# Tracing mutations in a nanobody against a HicB-like antitoxin

The target was a HicB-like antitoxin domain-containing protein from Bacillota, and the binder was a 122-residue nanobody, numbered sequentially along its chain. All structures and outcomes here were computed, and none was confirmed by experiment.

Target sequence: MKDLEYYLQLRYAVRLCPLEDEEGGGWLAEVPLLPGCMADGEIPEDAVANLEDAKRAWIKTALELGLATAHINLT

Starting nanobody: QVQLVESGGGSVQPGESLRLSCQASGRLDDLRNVAWYRQAPGKQRELVARISDSGITKYGDSAWGRFTISRDNTRNTVYLQMTSLNVEDTAVYYCNGRERREVFTRSSGEYWGRGTQVTVSS

Co-folded model of the target and the binder:
Amino acid sequence: MKDLEYYLQLRYAVRLCPLEDEEGGGWLAEVPLLPGCMADGEIPEDAVANLEDAKRAWIKTALELGLATAHINLT
Amino acid sequence: QVQLVESGGGSVQPGESLRLSCQASGRLDDLRNVAWYRQAPGKQRELVARISDSGITKYGDSAWGRFTISRDNTRNTVYLQMTSLNVEDTAVYYCNGRERREVFTRSSGEYWGRGTQVTVSS
């Protein structure tokens, strides 16, 4: 029914935060609606690009764990 | 696990040059960035230079215009070419490696070398 590709095409808000040098520098990108879905990169563009892989991993894990019984709070 | 080993430190006179090397035990491409920090006696550790896995660099205020960071993935080594050295550059220089954050992991892995001494004296 709804599969990985369905959820990957949904429009998720993205939050970008700069990282201090002590945190490794660069940028952290997160999807607030998907708790724990994050990635970093040296520039914002890289962090956002890496976030796509993180979204895929997050949703794939959720589907594999059968979170149809627990709501994936995606919309 | 990544181990980082610095080399190339030593004693030089003002105006001279040194090249520091940081050799990684694992692949440099597995690290999001590699950086050089330094700490002089009685001072806080400060960023000297950072280079990302894609070659993007950042320099600290003390290094601007005099130091160049570079990487050689074939040798798993990051270099810091230091020129126009002055007494205020005297410090222990540390290599730092930072892992990419993974999904579900808010902190990133971090590796430090033992440091190499650079001494500039007239």
């Amino acid at each position: 029914m709804k599969d990985l590709e369905y959820y990957l095409q949904l429009r998720y808000a993205v939050r970008l935060c700069p990282l201090e040098d002590e945190e490794g520098g660069g940028w952290l990108a997160e999807v607030p609606l998907l708790p724990g879905c994050m990635a970093d990169g040296e520039i914002p563009e890289d962090a956002v690009a890496n976030l796509e892989d993180a979204k895929r991993a997050w949703i794939k894990t959720a589907l594999e764990l059968g979170l149809a019984t627990a709501h994936i709070n995606l919309t | 696990q990544v181990q980082l080993v610095e080399s190339g430190g030593g004693s030089v006179q003002p105006g001279e040059s040194l090249r520091l090397s940081c050799q990684a035990s694992g692949r440099l491409d597995d690290l999001r960035n590699v950086a050089w920090y330094r700490q002089a006696p009685g001072k806080q550790r400060e960023l000297v230079a950072r280079i990302s896995d894609s070659g993007i660099t950042k320099y600290g205020d003390s290094a601007w215009g005099r130091f160049t960071i570079s990487r050689d993935n074939t040798r798993n080594t990051v270099y810091l070419q230091m020129t126009s050295l002055n007494v205020e550059d005297t410090a222990v220089y540390y290599c730092n490696g930072r892992e990419r954050r993974e999904v579900f992991t808010r902190s990133s892995g971090e590796y430090w070398g033992r440091g190499t001494q650079v001494t500039v004296s007239s």

In the starting model, the nanobody's Arg32, Arg50, Lys58 and Arg101 formed salt bridges across an acidic patch made of the target's Asp21, Asp40 and Glu42. Further along CDR3, Val103 and Phe104 rested on the target's Trp58. Each candidate was built by mutating the current lead, initially this design, and compared with it.

## 1. Position 98

The first mutation was arginine 98 to asparagine. This CDR3 arginine had hydrogen-bonded to the backbone of the target's Glu22 and lain against Glu23 and Gly24.

The candidate was a comparable predicted hit, so the lead stayed. Asn98 only grazed Gly24, suggesting that the arginine's contacts were dispensable.

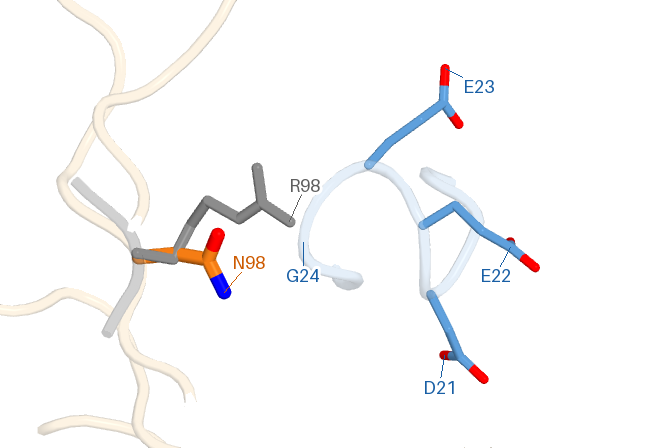
Arginine 98 to asparagine beside target Asp21 to Gly24, with the old side chain gray, the new one orange and the target's residues blue. These views use one predicted model apiece and draw its polar contacts as dashes; the text counts only contacts that most of the models share.

## 2. Positions 32 and 104

Next came arginine 32 to threonine with phenylalanine 104 to arginine. Arg32, in CDR1, had formed salt bridges with target Asp40 and Glu42 and hydrogen bonds to the backbones of Gly24, Gly25 and Gly41. Phe104 had covered Trp58 and made a backbone hydrogen bond with Gly36.

Predicted affinity fell sharply, and no reliable pose emerged. Either removing a charged anchor or putting a charge against Trp58 could have been responsible.

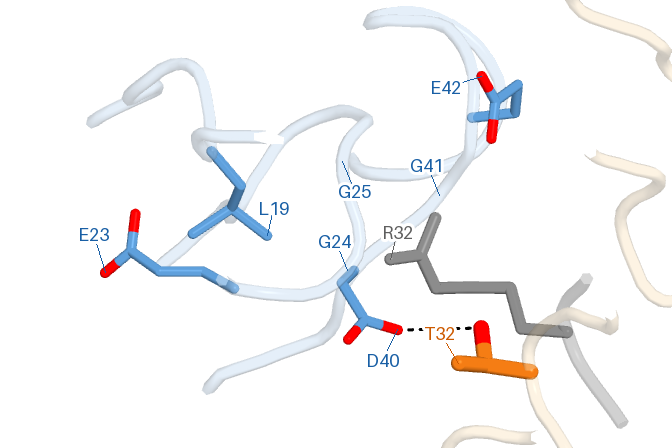
Arginine 32 to threonine, with target Gly24, Gly25, Asp40, Gly41 and Glu42.

## 3. Position 108

This candidate changed serine 108 to arginine, where the CDR3 serine had just brushed target Glu23.

It underperformed the lead in the model. Arg108 reached Asp40 and the Glu23 backbone, but the binder's Arg101 lost its contacts with Glu23 and Leu19. The two arginines probably competed for one site.

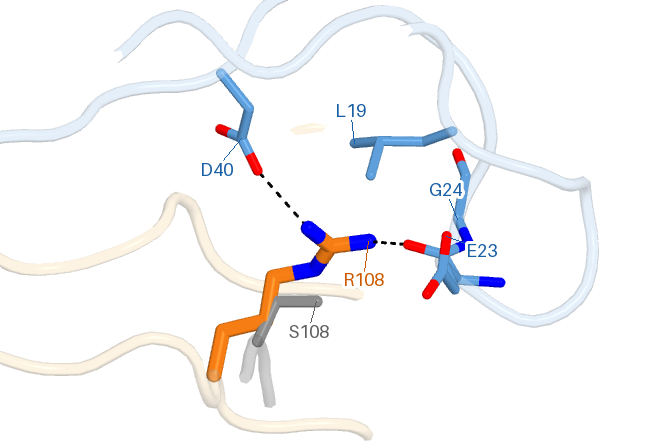
Serine 108 to arginine, with target Leu19, Glu23, Gly24 and Asp40.

## 4. Positions 54 and 104

Serine 54 to histidine was paired with phenylalanine 104 to histidine. Ser54, in CDR2, had only skimmed target Asp46, while Phe104 had met Gly36 and Trp58.

The result was a weaker predicted hit. Both histidines kept those contacts, leaving the decline unexplained, although a more polar ring may have suited Trp58 less well.

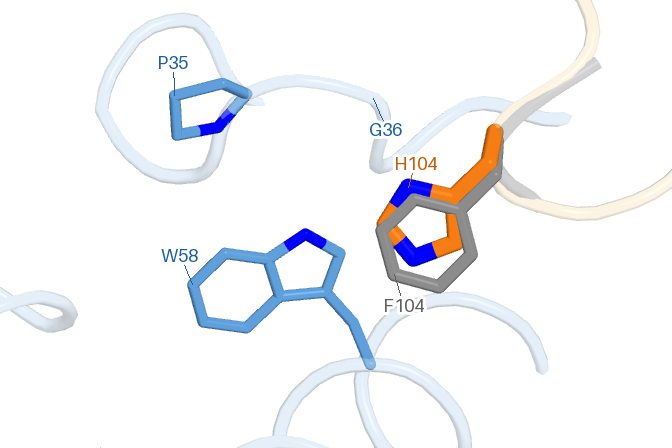
Phenylalanine 104 to histidine, with target Pro35, Gly36 and Trp58.

## 5. Positions 33 and 52

Asparagine 33 to valine came with serine 52 to threonine. Asn33 had hydrogen-bonded to target Glu42 and the Gly24 backbone, and Ser52 had sat against Glu42.

Computed affinity dropped steeply, and the candidate could not be placed with confidence. Valine's side chain cannot form hydrogen bonds and threonine adds a branch, so either might have disturbed the fit around Glu42.

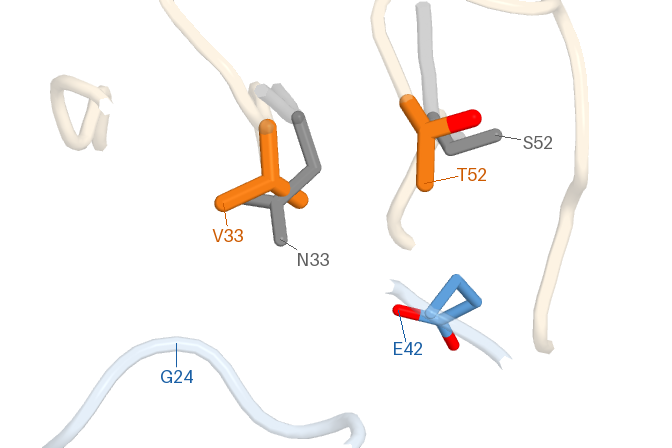
Asparagine 33 to valine and serine 52 to threonine, with target Gly24 and Glu42.

## 6. Positions 52 and 99

The next pair was serine 52 to alanine and glutamate 99 to leucine. Ser52 had adjoined target Glu42, and Glu99 had scarcely reached Asp40.

The candidate was predicted to perform like the lead and was not kept. Both contacts persisted, while the binder's Arg101 shifted from Leu19 and Glu23 toward Leu28 and Met38. The serine hydroxyl appeared unnecessary.

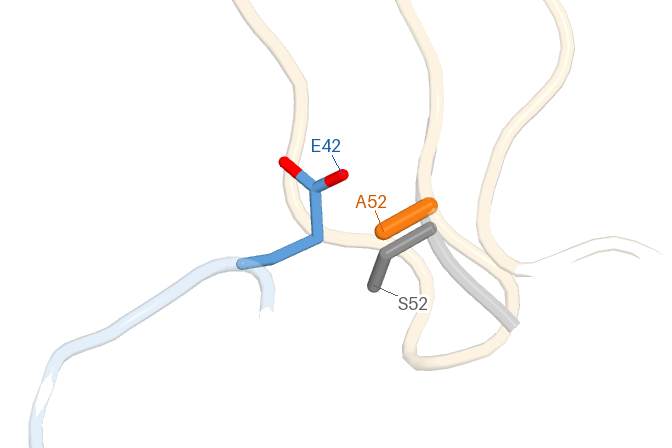
Serine 52 to alanine beside target Glu42.

## 7. Position 50

Arginine 50 to tyrosine replaced a CDR2 residue that had bridged target Asp21 and Glu42.

This was a far weaker predicted hit, with no dependable pose. A neutral ring presumably could not replace a positive charge shared between two carboxylates.

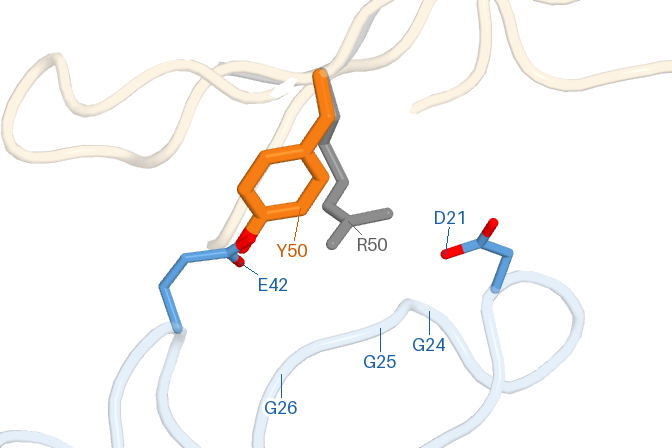
Arginine 50 to tyrosine, overlaid on the earlier design's pose, with target Asp21, Gly24 to Gly26 and Glu42.

## 8. Position 32

Arginine 32 to leucine revisited the side chain that had engaged target Asp40, Glu42 and the nearby glycines.

Predicted affinity decreased. Leu32 kept only a contact with Gly41, with no salt bridges or hydrogen bonds. Like the earlier threonine, it lacked the charge and reach that this site seemed to need.

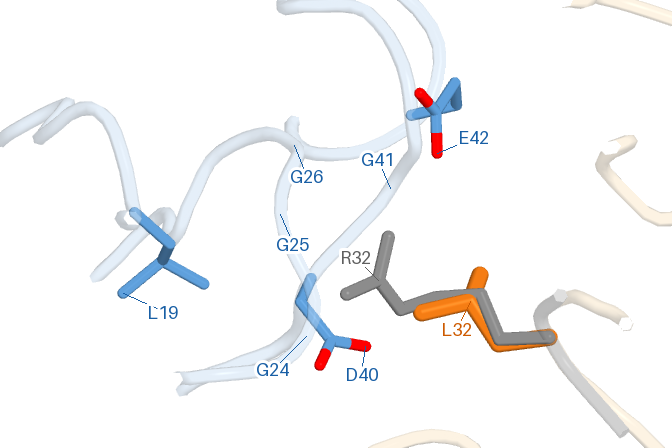
Arginine 32 to leucine, with target Gly24 to Gly26 and Asp40 to Glu42.

## 9. Position 52

Serine 52 to arginine altered the small residue lying against target Glu42.

The candidate was predicted to underperform by a wide margin, and its placement was uncertain. Despite the complementary charge, there was probably too little room beside a glutamate already engaged by the binder's Arg32 and Arg50.

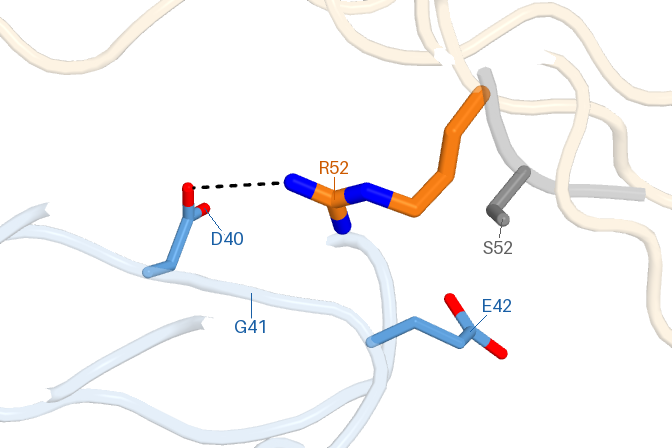
Serine 52 to arginine, with target Asp40, Gly41 and Glu42.

## 10. Positions 54 and 102

Serine 54 to threonine accompanied glutamate 102 to phenylalanine. The old residues had made only glancing contact with target Asp46 and Met38, respectively.

The candidate was a stronger predicted hit and became the current lead. Thr54 hydrogen-bonded to Asp46, and Phe102 settled onto the target helix at Asp53, Ala54 and Ala57. The binder's Val103 gained a backbone hydrogen bond with Met38 but left Trp58. Small alanines plausibly gave the ring a flat surface to cover, though either mutation could have driven the gain.

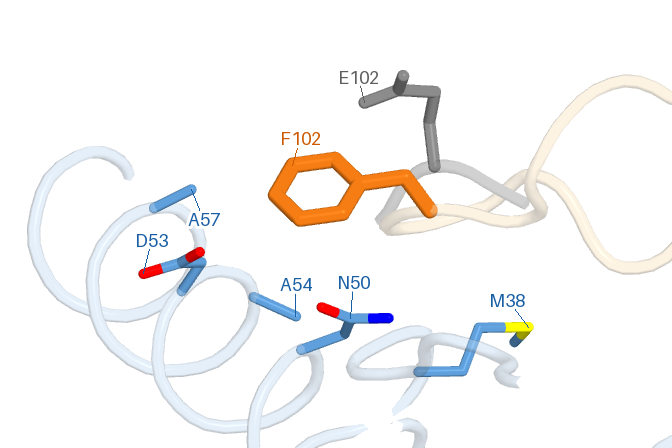
Glutamate 102 to phenylalanine, with target Met38, Asn50, Asp53, Ala54 and Ala57.

## 11. Position 107

Serine 107 to aspartate changed a CDR3 residue with no lasting target contact.

Computed affinity matched the lead, which was retained. Asp107 also stayed clear of the target, which likely explained the indifference.

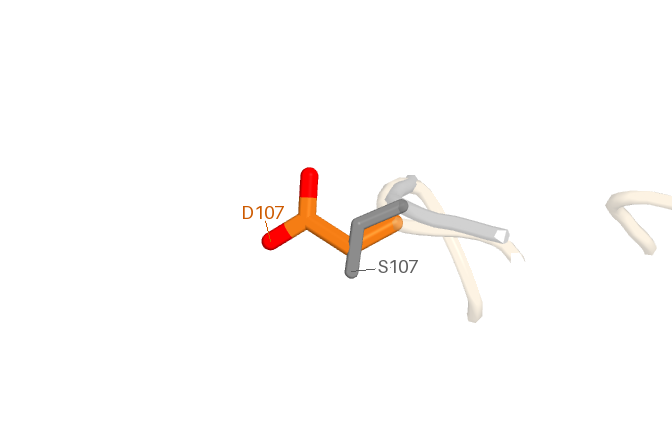
Serine 107 to aspartate, with no target residue near enough to draw.

## 12. Positions 52 and 103

Serine 52 to asparagine was combined with valine 103 to leucine. Ser52 had touched target Glu42, while Val103 had touched Ala54 and bonded to the Met38 backbone.

Predicted performance was about level, and the lead stood. Both residues kept their contacts, and Leu103 also reached Trp58. The binder's Arg106, however, came near the target's Arg15, and repulsion may have offset any benefit.

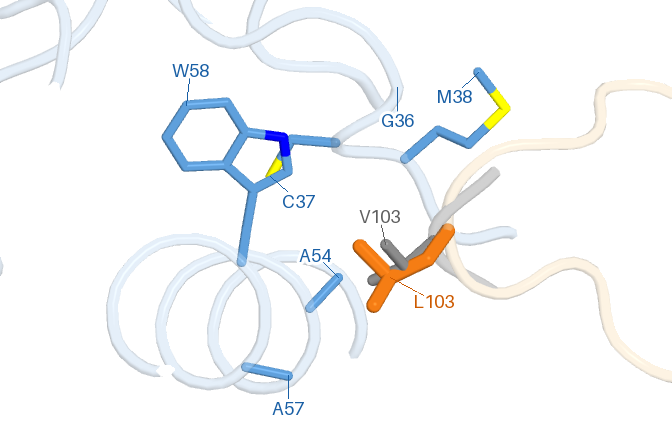
Valine 103 to leucine, with target Gly36 to Met38, Ala54, Ala57 and Trp58.

## 13. Position 106

Arginine 106 to proline replaced a residue that had formed a salt bridge with target Glu30 and leaned on Met38.

This stronger predicted hit became the current lead. Pro106 gave up the salt bridge but kept Met38, and the binder's Val103 regained Trp58. Proline may have stiffened CDR3 in a favorable shape.

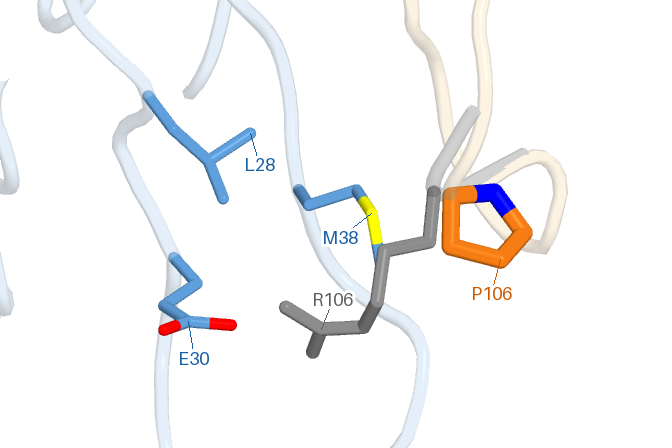
Arginine 106 to proline, with target Leu28, Glu30 and Met38.

## 14. Positions 105 and 107

Threonine 105 to glutamine was tried with serine 107 to aspartate. Thr105 had grazed target Met38, and Ser107 had no stable partner.

Predicted affinity increased, and both mutations were carried forward. The contacts were unchanged and offered no explanation. Asp107 alone had been neutral in an earlier lead, which hinted at Gln105 or the combination without settling the matter.

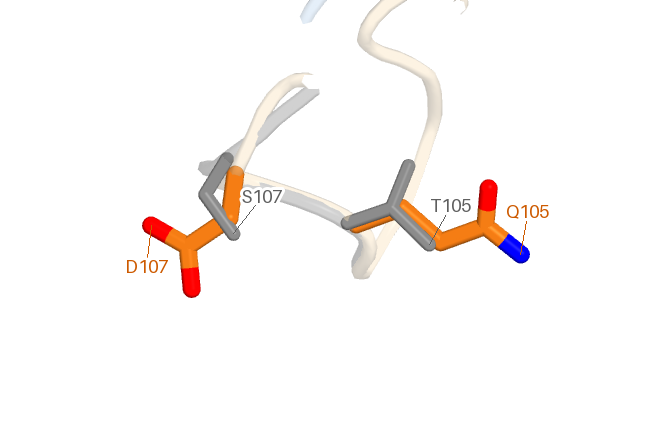
Threonine 105 to glutamine and serine 107 to aspartate, with no target residue within drawing range.

## 15. Positions 58 and 102

Lysine 58 to histidine was paired with phenylalanine 102 to isoleucine. Lys58 had formed a salt bridge with target Asp21, and Phe102 had covered Asp53, Ala54 and Ala57.

The candidate fell far short of the lead in the model. Neither new residue held on to the target, and the binder's Thr54 lost its bond to Asp46. Both replacements probably lacked reach, but their effects could not be separated.

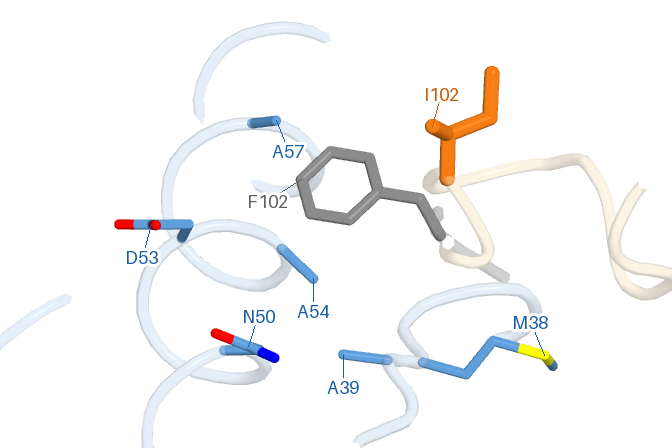
Phenylalanine 102 to isoleucine, with target Met38, Asn50, Asp53, Ala54 and Ala57.

## 16. Position 54

Threonine 54 to phenylalanine removed a hydrogen-bond partner of target Asp46.

It was a much weaker predicted hit, with no trustworthy pose. Together with the histidine candidate, this suggested that rings fitted poorly where a small hydroxyl-bearing residue sat well.

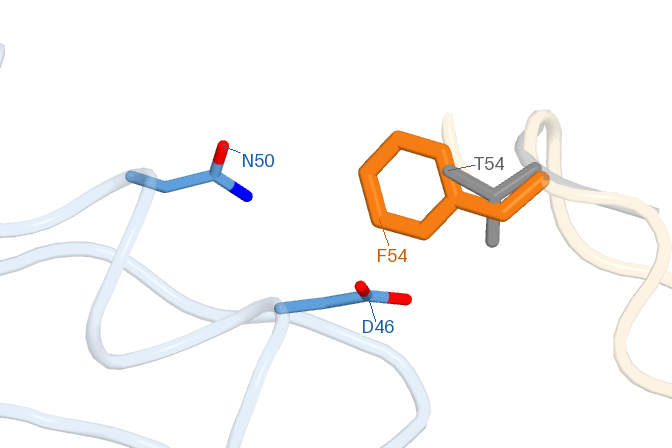
Threonine 54 to phenylalanine, overlaid on the earlier design's pose, with target Asp46 and Asn50.

## The resulting design

Candidate 14 was the best overall, carrying Thr54, Phe102, Gln105, Pro106 and Asp107. It was predicted to bind far better than the starting design, with a confidently modelled interface.

Final nanobody: QVQLVESGGGSVQPGESLRLSCQASGRLDDLRNVAWYRQAPGKQRELVARISDTGITKYGDSAWGRFTISRDNTRNTVYLQMTSLNVEDTAVYYCNGRERRFVFQPDSGEYWGRGTQVTVSS

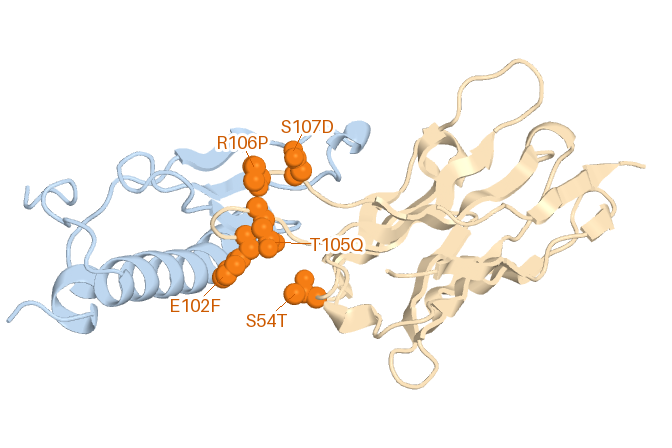
The final complex, with the target pale blue, the binder pale orange and the mutated side chains as orange spheres.

## What this target wanted

The predictions favored long, positive side chains over the target's Asp21, Asp40 and Glu42. Binder Arg32 and Arg50 had the clearest support, while Lys58 was changed only in a pair and Arg101 was never mutated. Nearby, the best design kept polar Asn33, a compact residue at 52 and threonine at 54 facing target Asp46.

In CDR3, the predictions favored nonpolar coverage: Phe102 on the target's alanine-bearing helix, Val103 and Phe104 on Trp58, and Pro106 on Met38. They argued against removing the central arginines, crowding in more at 52 or 108, or placing a large ring at 54. An extra salt bridge was no guarantee of better predicted binding, even on this acidic surface.